# Mutating a minibinder against Clostridium stage 0 sporulation protein A homolog

Target, the stage 0 sporulation protein A homolog from Clostridium (possibly a single domain of it): MKKKILVVDDSSYMRMFLTKIIKKTDKYLVFDAPEKDYAIDVFNTVKPDIVTLDLDISENRWGGMEVLTEMIKINPETVVIIITASGDESIKEECMKLGAKNYIKKPVDTGVLLKTIEQYL

Starting minibinder: MSDEVLEMLLEELDRFEEVEDPEEAKKLLEEFEEKIEEVPDPKDRKDAEQQKEHLREMYEEIKEKQ

The two are predicted to dock like this:
């Protein structure tokens, strides 16, 4: 059975881009969500193996960390890969402390994304 | 509406992954820059602008192989 990946980003461009890259492999089922509440609903329904998560998905800078915290609380085994424009090392360290498994800074390199996903399968 | 512009941007990213000719790469980069201006949503535009800078780095690498 194909592994399931949930893409969370409030940019339609990024959701379409990441979905396209991941679907080209023909290895995964891909779902997406544009904001926190929908992302949590899909997470509970689909039970994805991997989540890619942007930190800037709500009205303020903390929206993505709220999603990360909630998903890990629901399932501590979830693999969350942060993909965000925020390159601050302290933000990266905080995400890893909260339970993220990896962190990719935008712009996204296709090869790096796919290799990162494969690490957790 | 805006989905069509975004799809065109994504198709150009796909073409850029395969290009080896510096002149084709330059043309693709210029087309990408022009299409970003048609993107209405600021969040989409910001992400596309960041991806454009990645394409510029790729273009410079293609030129250096010549």
């Amino acid at each position: 059975m194909k592994k399931k990946i949930l893409v969370v980003d409030d940019s339609s461009y990024m959701r379409m881009f990441l979905t396209k890259i991941i679907k080209k492999t023909d290895k995964y089922l891909v779902f997406d969500a544009p904001e926190k509440d929908y992302a949590i609903d899909v997470f509970n329904t689909v039970k994805p193996d991997i989540v890619t998560l942007d930190l800037d998905i709500s009205e303020n800078r903390w929206g993505g960390m709220e999603v990360l915290t909630e998903m890990i609380k629901i399932n501590p085994e979830t693999v969350v890969i942060i993909i965000t424009a925020s390159g601050d090392e302290s933000i990266k360290e905080e995400c890893m402390k909260l339970g993220a498994k990896n962190y990719i800074k935008k712009p996204v390199d296709t090869g790096v994304l796919l290799k990162t996903i494969e690490q957790y399968l | 509406m805006s989905d069509e512009v975004l799809e065109m941007l994504l198709e150009e990213l796909d073409r850029f992954e395969e290009v080896e000719d510096p002149e084709e790469a330059k043309k693709l980069l210029e087309e990408f820059e022009e299409k970003i201006e048609e993107v209405p949503d600021p969040k989409d535009r910001k992400d596309a602008e960041q991806q454009k800078e990645h394409l510029r780095e790729m273009y410079e690498e293609i030129k250096e192989k010549q």

All structures and changes in binding were predicted by computation, and none was confirmed by measurement.

## L6S

The L6S mutant was predicted to be a poorer binder than the starting design. Leu6, in the binder's first helix, had packed against target Ser12, Tyr13 and Met16. With serine there, the complex could not be modelled with confidence. A short, polar side chain probably left this largely nonpolar patch uncovered.

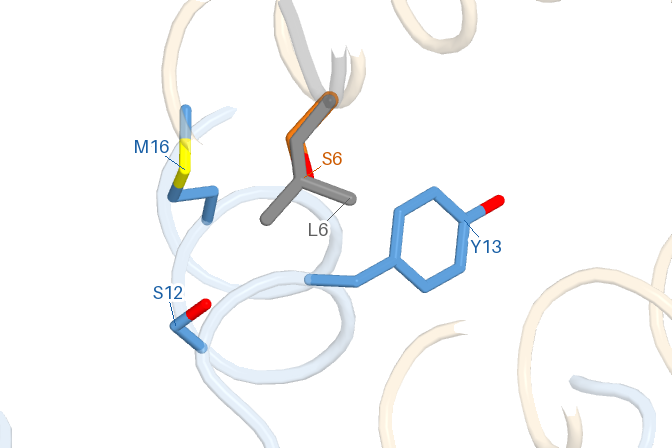
L6S beside target Ser12, Tyr13 and Met16, with the old side chain in gray, the new one in orange and target residues in blue. Dashes in these pictures mark polar contacts in a single prediction; only those that persist from model to model count as bonds in the text.

## L9K

The binder bearing L9K underperformed the starting design by a wide margin in the prediction. Leu9, one turn along the same helix, had rested against target Tyr13, and the mutant had no reliable binding geometry. Lysine presumably brought a charge to a place that called for a compact hydrocarbon.

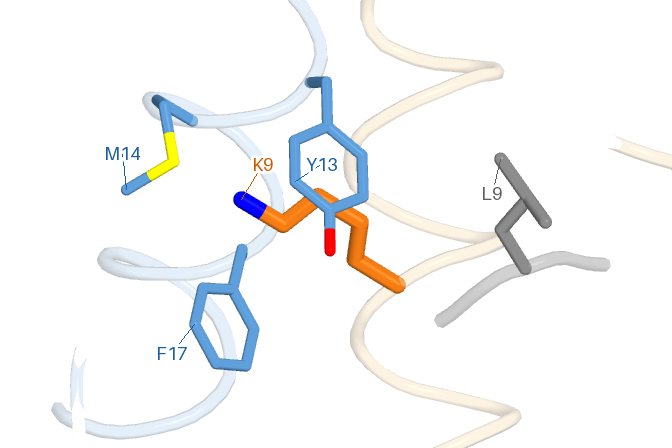
L9K laid onto the earlier design's pose, with target Tyr13, Met14 and Phe17.

## Q50W

Introduced into the starting design, Q50W produced no net change in predicted binding. Gln50, in the binder's third helix, had only grazed target Ala85, Lys106 and Pro107. Tryptophan packed against Ala85 and Pro107, but the closer contact brought no evident advantage, and the mutation was not kept.

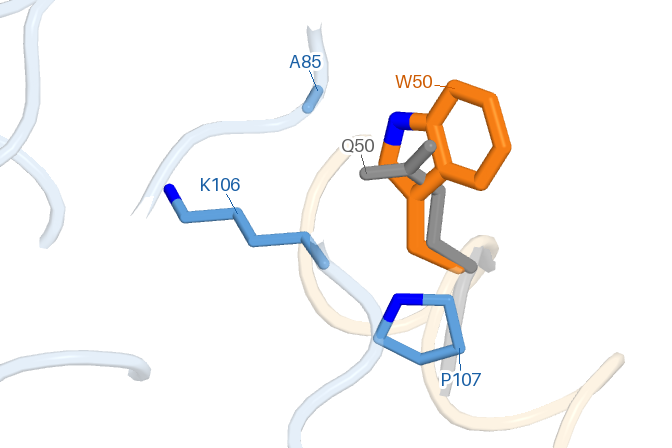
Q50W with target Ala85, Lys106 and Pro107.

## L9V

Predicted binding after L9V was weaker. Where the binder's leucine had met target Tyr13, valine left the placement of the binder uncertain. Valine is nonpolar, but it is shorter and less suited to a helix. Together with the lysine result, this suggested that the position needed leucine's shape as well as its hydrophobicity.

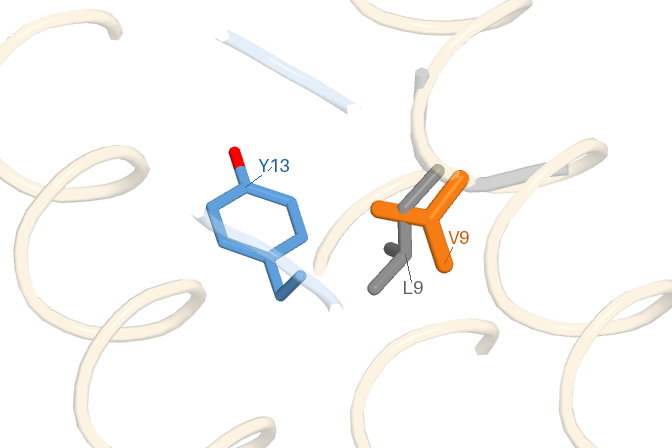
L9V with target Tyr13.

## E17I

E17I was predicted to give a poorer binder than the starting design. Glu17, in the binder's first helix, had lightly touched target Thr110, whereas isoleucine made no consistent contact with the target. So faint a contact explained little, although the carboxylate may have suited this polar margin better than a hydrocarbon did.

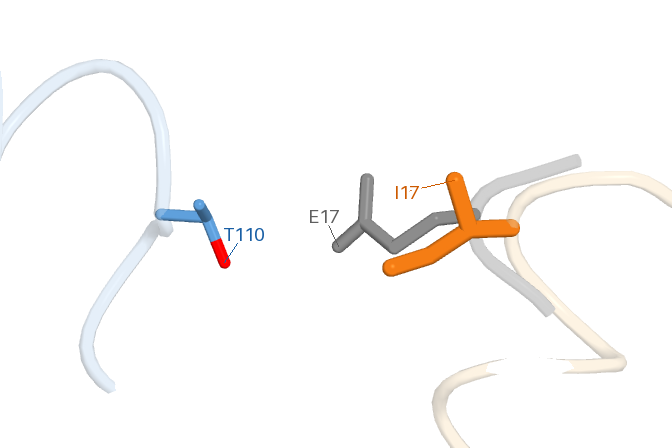
E17I with target Thr110.

## E17R

The binder bearing E17R was computed to underperform the starting design. In place of glutamate's slight contact with target Thr110, arginine put a positive charge near target Lys24. Repulsion may have contributed, but since uncharged isoleucine had also fared worse, loss of the acidic group was the simpler shared explanation.

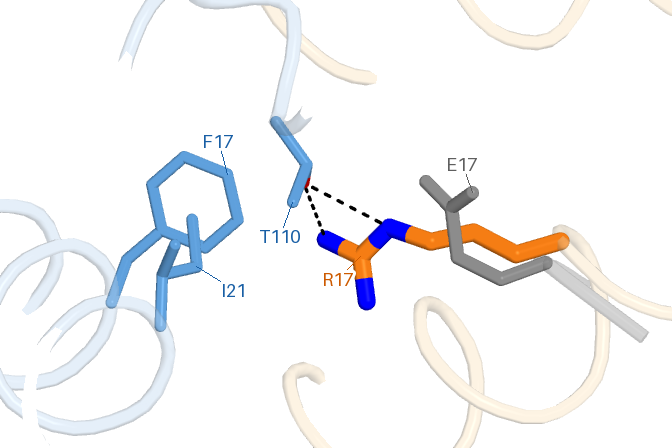
E17R with target Phe17, Ile21 and Thr110.

## D44E

Introduced into the starting design, D44E produced a predicted loss in binding. Asp44, in the binder's third helix, had hydrogen-bonded to target Ser11 and to the backbone of Ser12 and Tyr13, while packing against the latter two. Such an arrangement is typical of a carboxylate capping the start of a helix.

Glutamate packed against all three residues but hydrogen-bonded only to Ser12, through both backbone and side chain. Elsewhere, binder Lys43 gained a hydrogen bond to the backbone of target Asp56, and binder Asp47 stopped packing against target Lys106. One extra methylene apparently put the same charge out of register.

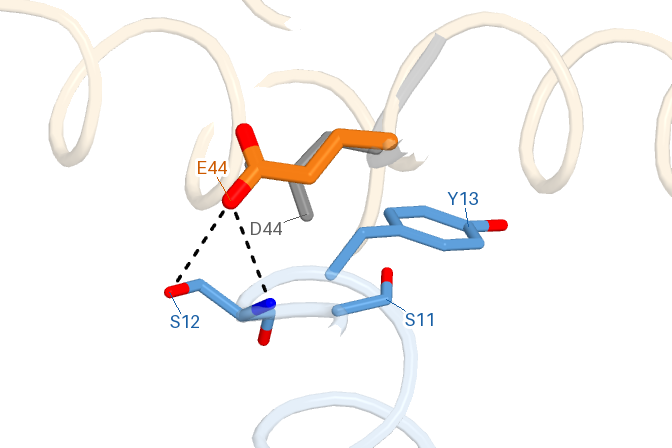
D44E with target Ser11, Ser12 and Tyr13.

## D44A

Binding after D44A was expected to be weaker. Alanine still touched target Tyr13 but made none of the aspartate's hydrogen bonds, and binder Leu9 lost its own contact with Tyr13. Removing the carboxylate, like displacing it, seemed to loosen a precise polar anchor.

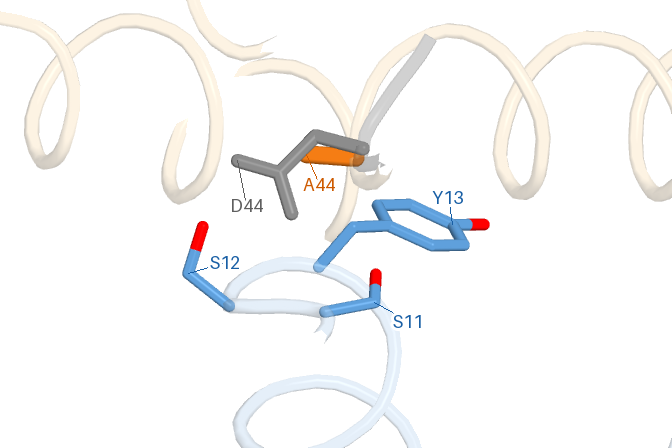
D44A with target Ser11, Ser12 and Tyr13.

## L6F

The L6F mutant was modelled as a poorer binder than the starting design. Phenylalanine packed against target Ser12, Tyr13 and Met16 just as leucine had, so the contacts did not account for the difference. A flat, rigid ring may have fitted the patch less well than a branched aliphatic chain.

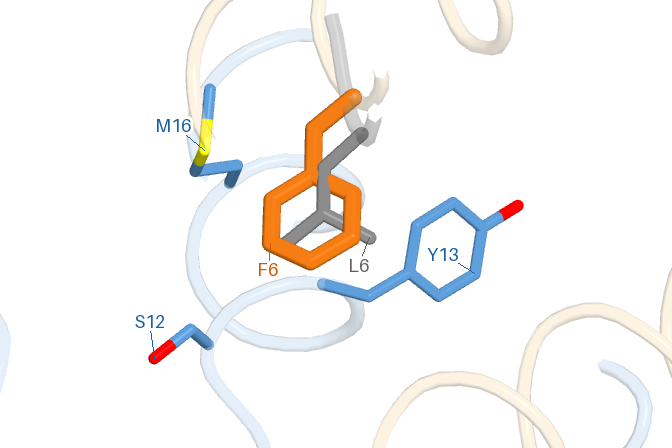
L6F with target Ser12, Tyr13 and Met16.

## A48P

The binder bearing A48P underperformed the starting design in the calculation. Ala48 had lain against target Tyr13 from within the binder's third helix, and no dependable complex emerged for the mutant. Proline lacks the amide hydrogen needed for helical bonding, so it probably distorted the segment that also presented binder Asp44, Asp47 and Gln51.

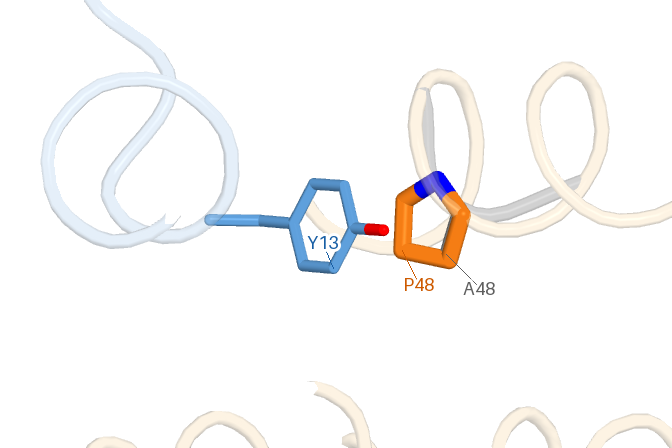
A48P with target Tyr13.

## Q50L

Introduced into the starting design, Q50L produced a predicted gain in binding. Like glutamine, leucine only brushed target Ala85, Lys106 and Pro107, so no new contact explained the gain. Leucine favors helices and may have steadied the binder's third helix. Added nonpolar surface alone seemed insufficient, since tryptophan had made no difference. This mutant became the best design so far, and Q50L was carried forward.

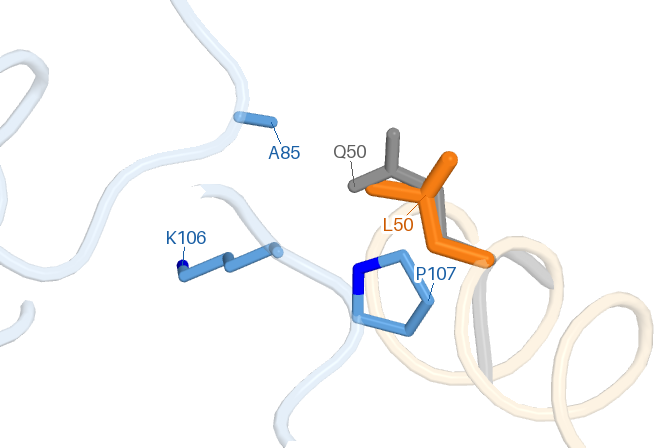
Q50L with target Ala85, Lys106 and Pro107.

## D44Y

Predicted binding after D44Y was far weaker than for the best design so far. The binder's aspartate had fitted closely against target Ser11, Ser12 and Tyr13, and with tyrosine no trustworthy arrangement was found. The bulky ring probably crowded this site while also failing, like glutamate and alanine, to reproduce the hydrogen-bond pattern.

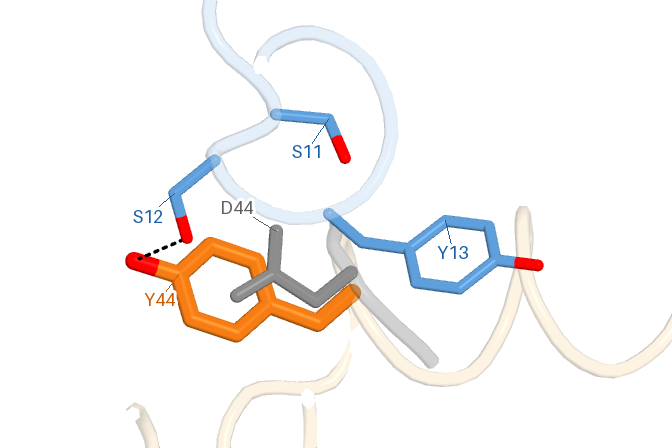
D44Y with target Ser11, Ser12 and Tyr13.

## D47E

The D47E mutant was predicted to be on par with the best design so far. Asp47, in the binder's third helix, had formed a salt bridge with target Lys106 and packed against Tyr13, Met14 and Lys106, despite the like charge of target Asp9 nearby. Glutamate preserved all this but lost a hydrogen bond to target Ser11. That bond appeared dispensable with the salt bridge intact, and aspartate was retained.

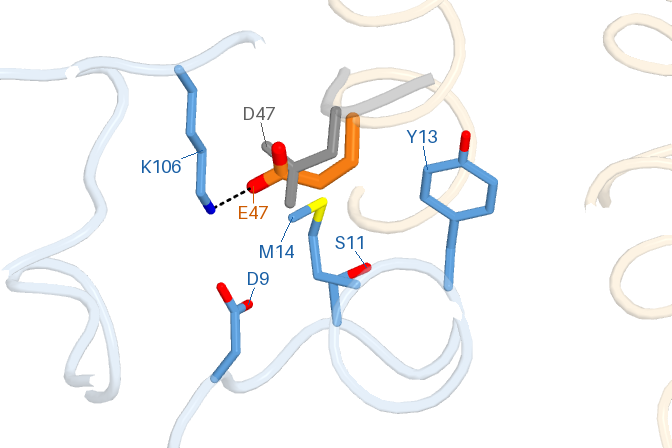
D47E with target Asp9, Ser11, Tyr13, Met14 and Lys106.

## F32Y

The binder bearing F32Y was computed to outperform the best design so far. Phe32, in the binder's second helix, had scarcely reached target Tyr13, whereas tyrosine formed a hydrogen bond with it. Binder Gln51 also gained packing against target Tyr13 and Pro107, while binder Leu10 lost contact with target Lys20.

The added hydroxyl plausibly gave Tyr13 a polar partner while preserving the aromatic ring within the binder. F32Y was carried forward with Q50L in the new best design so far.

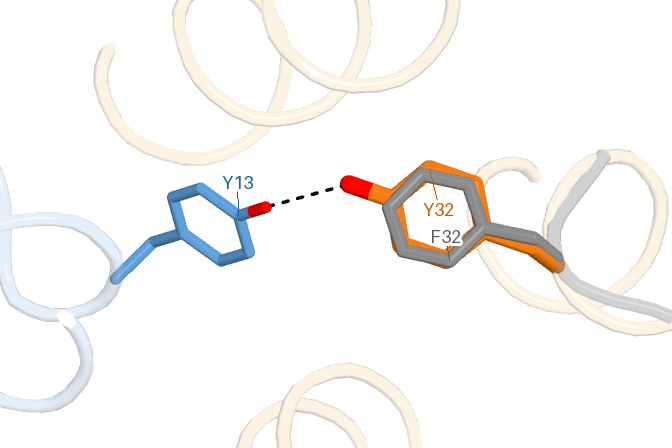
F32Y with target Tyr13.

## H54R

Introduced into the best design so far, H54R produced no net change in predicted binding. His54, in the binder's third helix, had packed against target Pro107 and Asp109 and hydrogen-bonded to the latter. Arginine kept the Pro107 contact and engaged Asp109 through a salt bridge instead. The two ways of pairing with this loop seemed roughly equivalent, and histidine stayed.

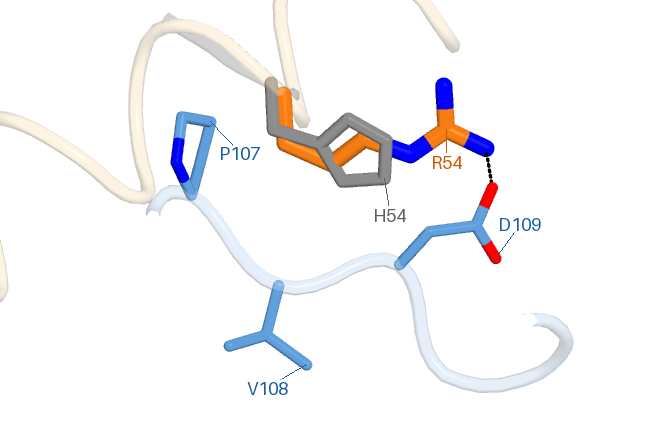
H54R with target Pro107, Val108 and Asp109.

## D14E

Computed binding after D14E was about the same. Asp14, in the binder's first helix, had packed against target Lys20 and formed salt bridges with Lys20 and Lys24, and glutamate did likewise. The flexible lysines could presumably adjust to either length of acid. The mutation was not adopted.

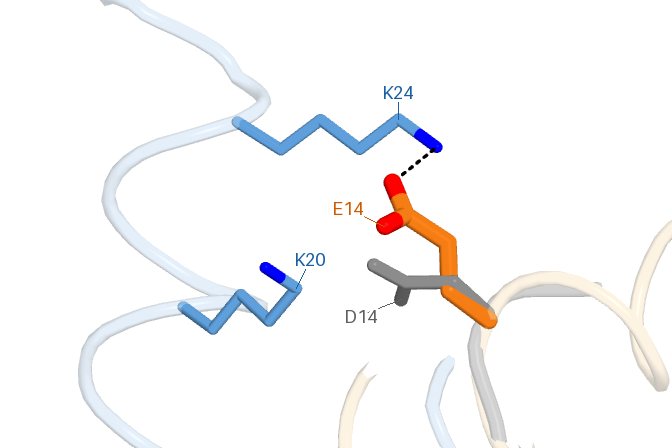
D14E with target Lys20 and Lys24.

## L6Y

L6Y was predicted to give a poorer binder than the best design so far. Tyrosine kept leucine's contacts with target Tyr13 and Met16 but lost the one with Ser12. Binder Leu10 exchanged its packing on target Tyr13 for target Lys20, and binder Asp14 lost its salt bridge to target Lys24.

A new salt bridge from binder Glu11 to target Lys20, and new packing of binder Asp44 against target Ser11, evidently did not compensate. With serine and both aromatic residues faring worse, position 6 appeared to prefer a medium-sized aliphatic side chain.

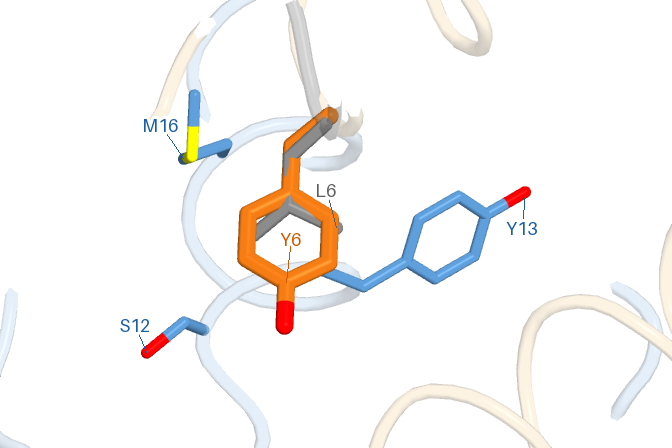
L6Y with target Ser12, Tyr13 and Met16.

## Q51E

The binder bearing Q51E fell far short of the best design so far in the prediction. Gln51, in the binder's third helix, had packed against target Tyr13, Phe17 and Pro107 and hydrogen-bonded to the backbone of Val108. Glutamate was modelled with the same contacts, which therefore did not explain the loss. A likely cause was the cost of drawing a charge out of water and placing it among nonpolar rings.

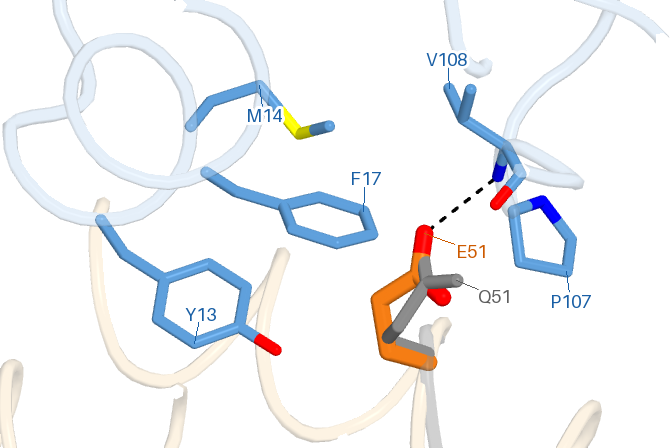
Q51E with target Tyr13, Met14, Phe17, Pro107 and Val108.

## The resulting design and the target's preferences

The best design overall carried F32Y+Q50L and was predicted to bind far better than the starting design. In its confidently modelled complex, binder Leu50 packed against target Lys106, and binder Glu17 hydrogen-bonded to target Thr110.

Final sequence: MSDEVLEMLLEELDRFEEVEDPEEAKKLLEEYEEKIEEVPDPKDRKDAELQKEHLREMYEEIKEKQ

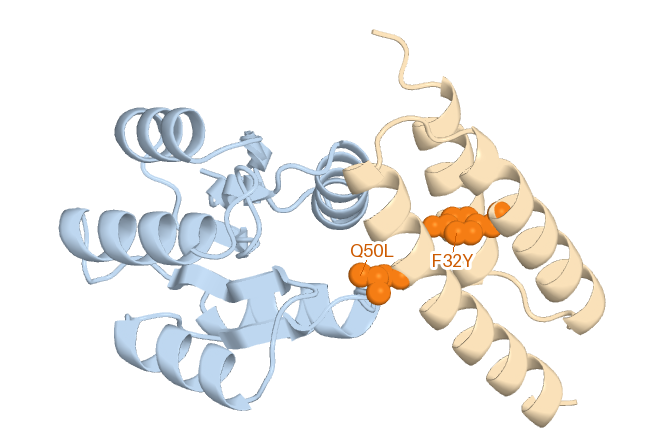
The whole final complex, with the target in pale blue, the binder in pale orange and the side chains changed by F32Y+Q50L as orange spheres.

The predictions favored aliphatic cover for the target helix bearing Tyr13, Met16 and Phe17. Binder Leu6 and Leu9 fared better than every replacement tried, and the untested Leu10 and Leu13 extended that surface. Target Tyr13 was central, also meeting binder Ala48 and gaining a hydrogen-bond partner from tyrosine at binder position 32.

Among the polar positions, the predictions favored aspartate specifically at binder position 44 and a neutral glutamine at 51, each bonding to target backbone. They also favored glutamate at 17 and leucine at 50, although the contacts explained these less well. Other pairings were more forgiving: either acid served at binder positions 14 and 47 opposite target lysines, and histidine or arginine at 54 opposite target Asp109.

The changes to avoid in the binder, according to the predictions, were smaller or aromatic residues at 6, valine at 9, loss of the acid at 17 and proline at 48. Most costly were a positive charge at 9, a bulky ring at 44 and a negative charge at 51.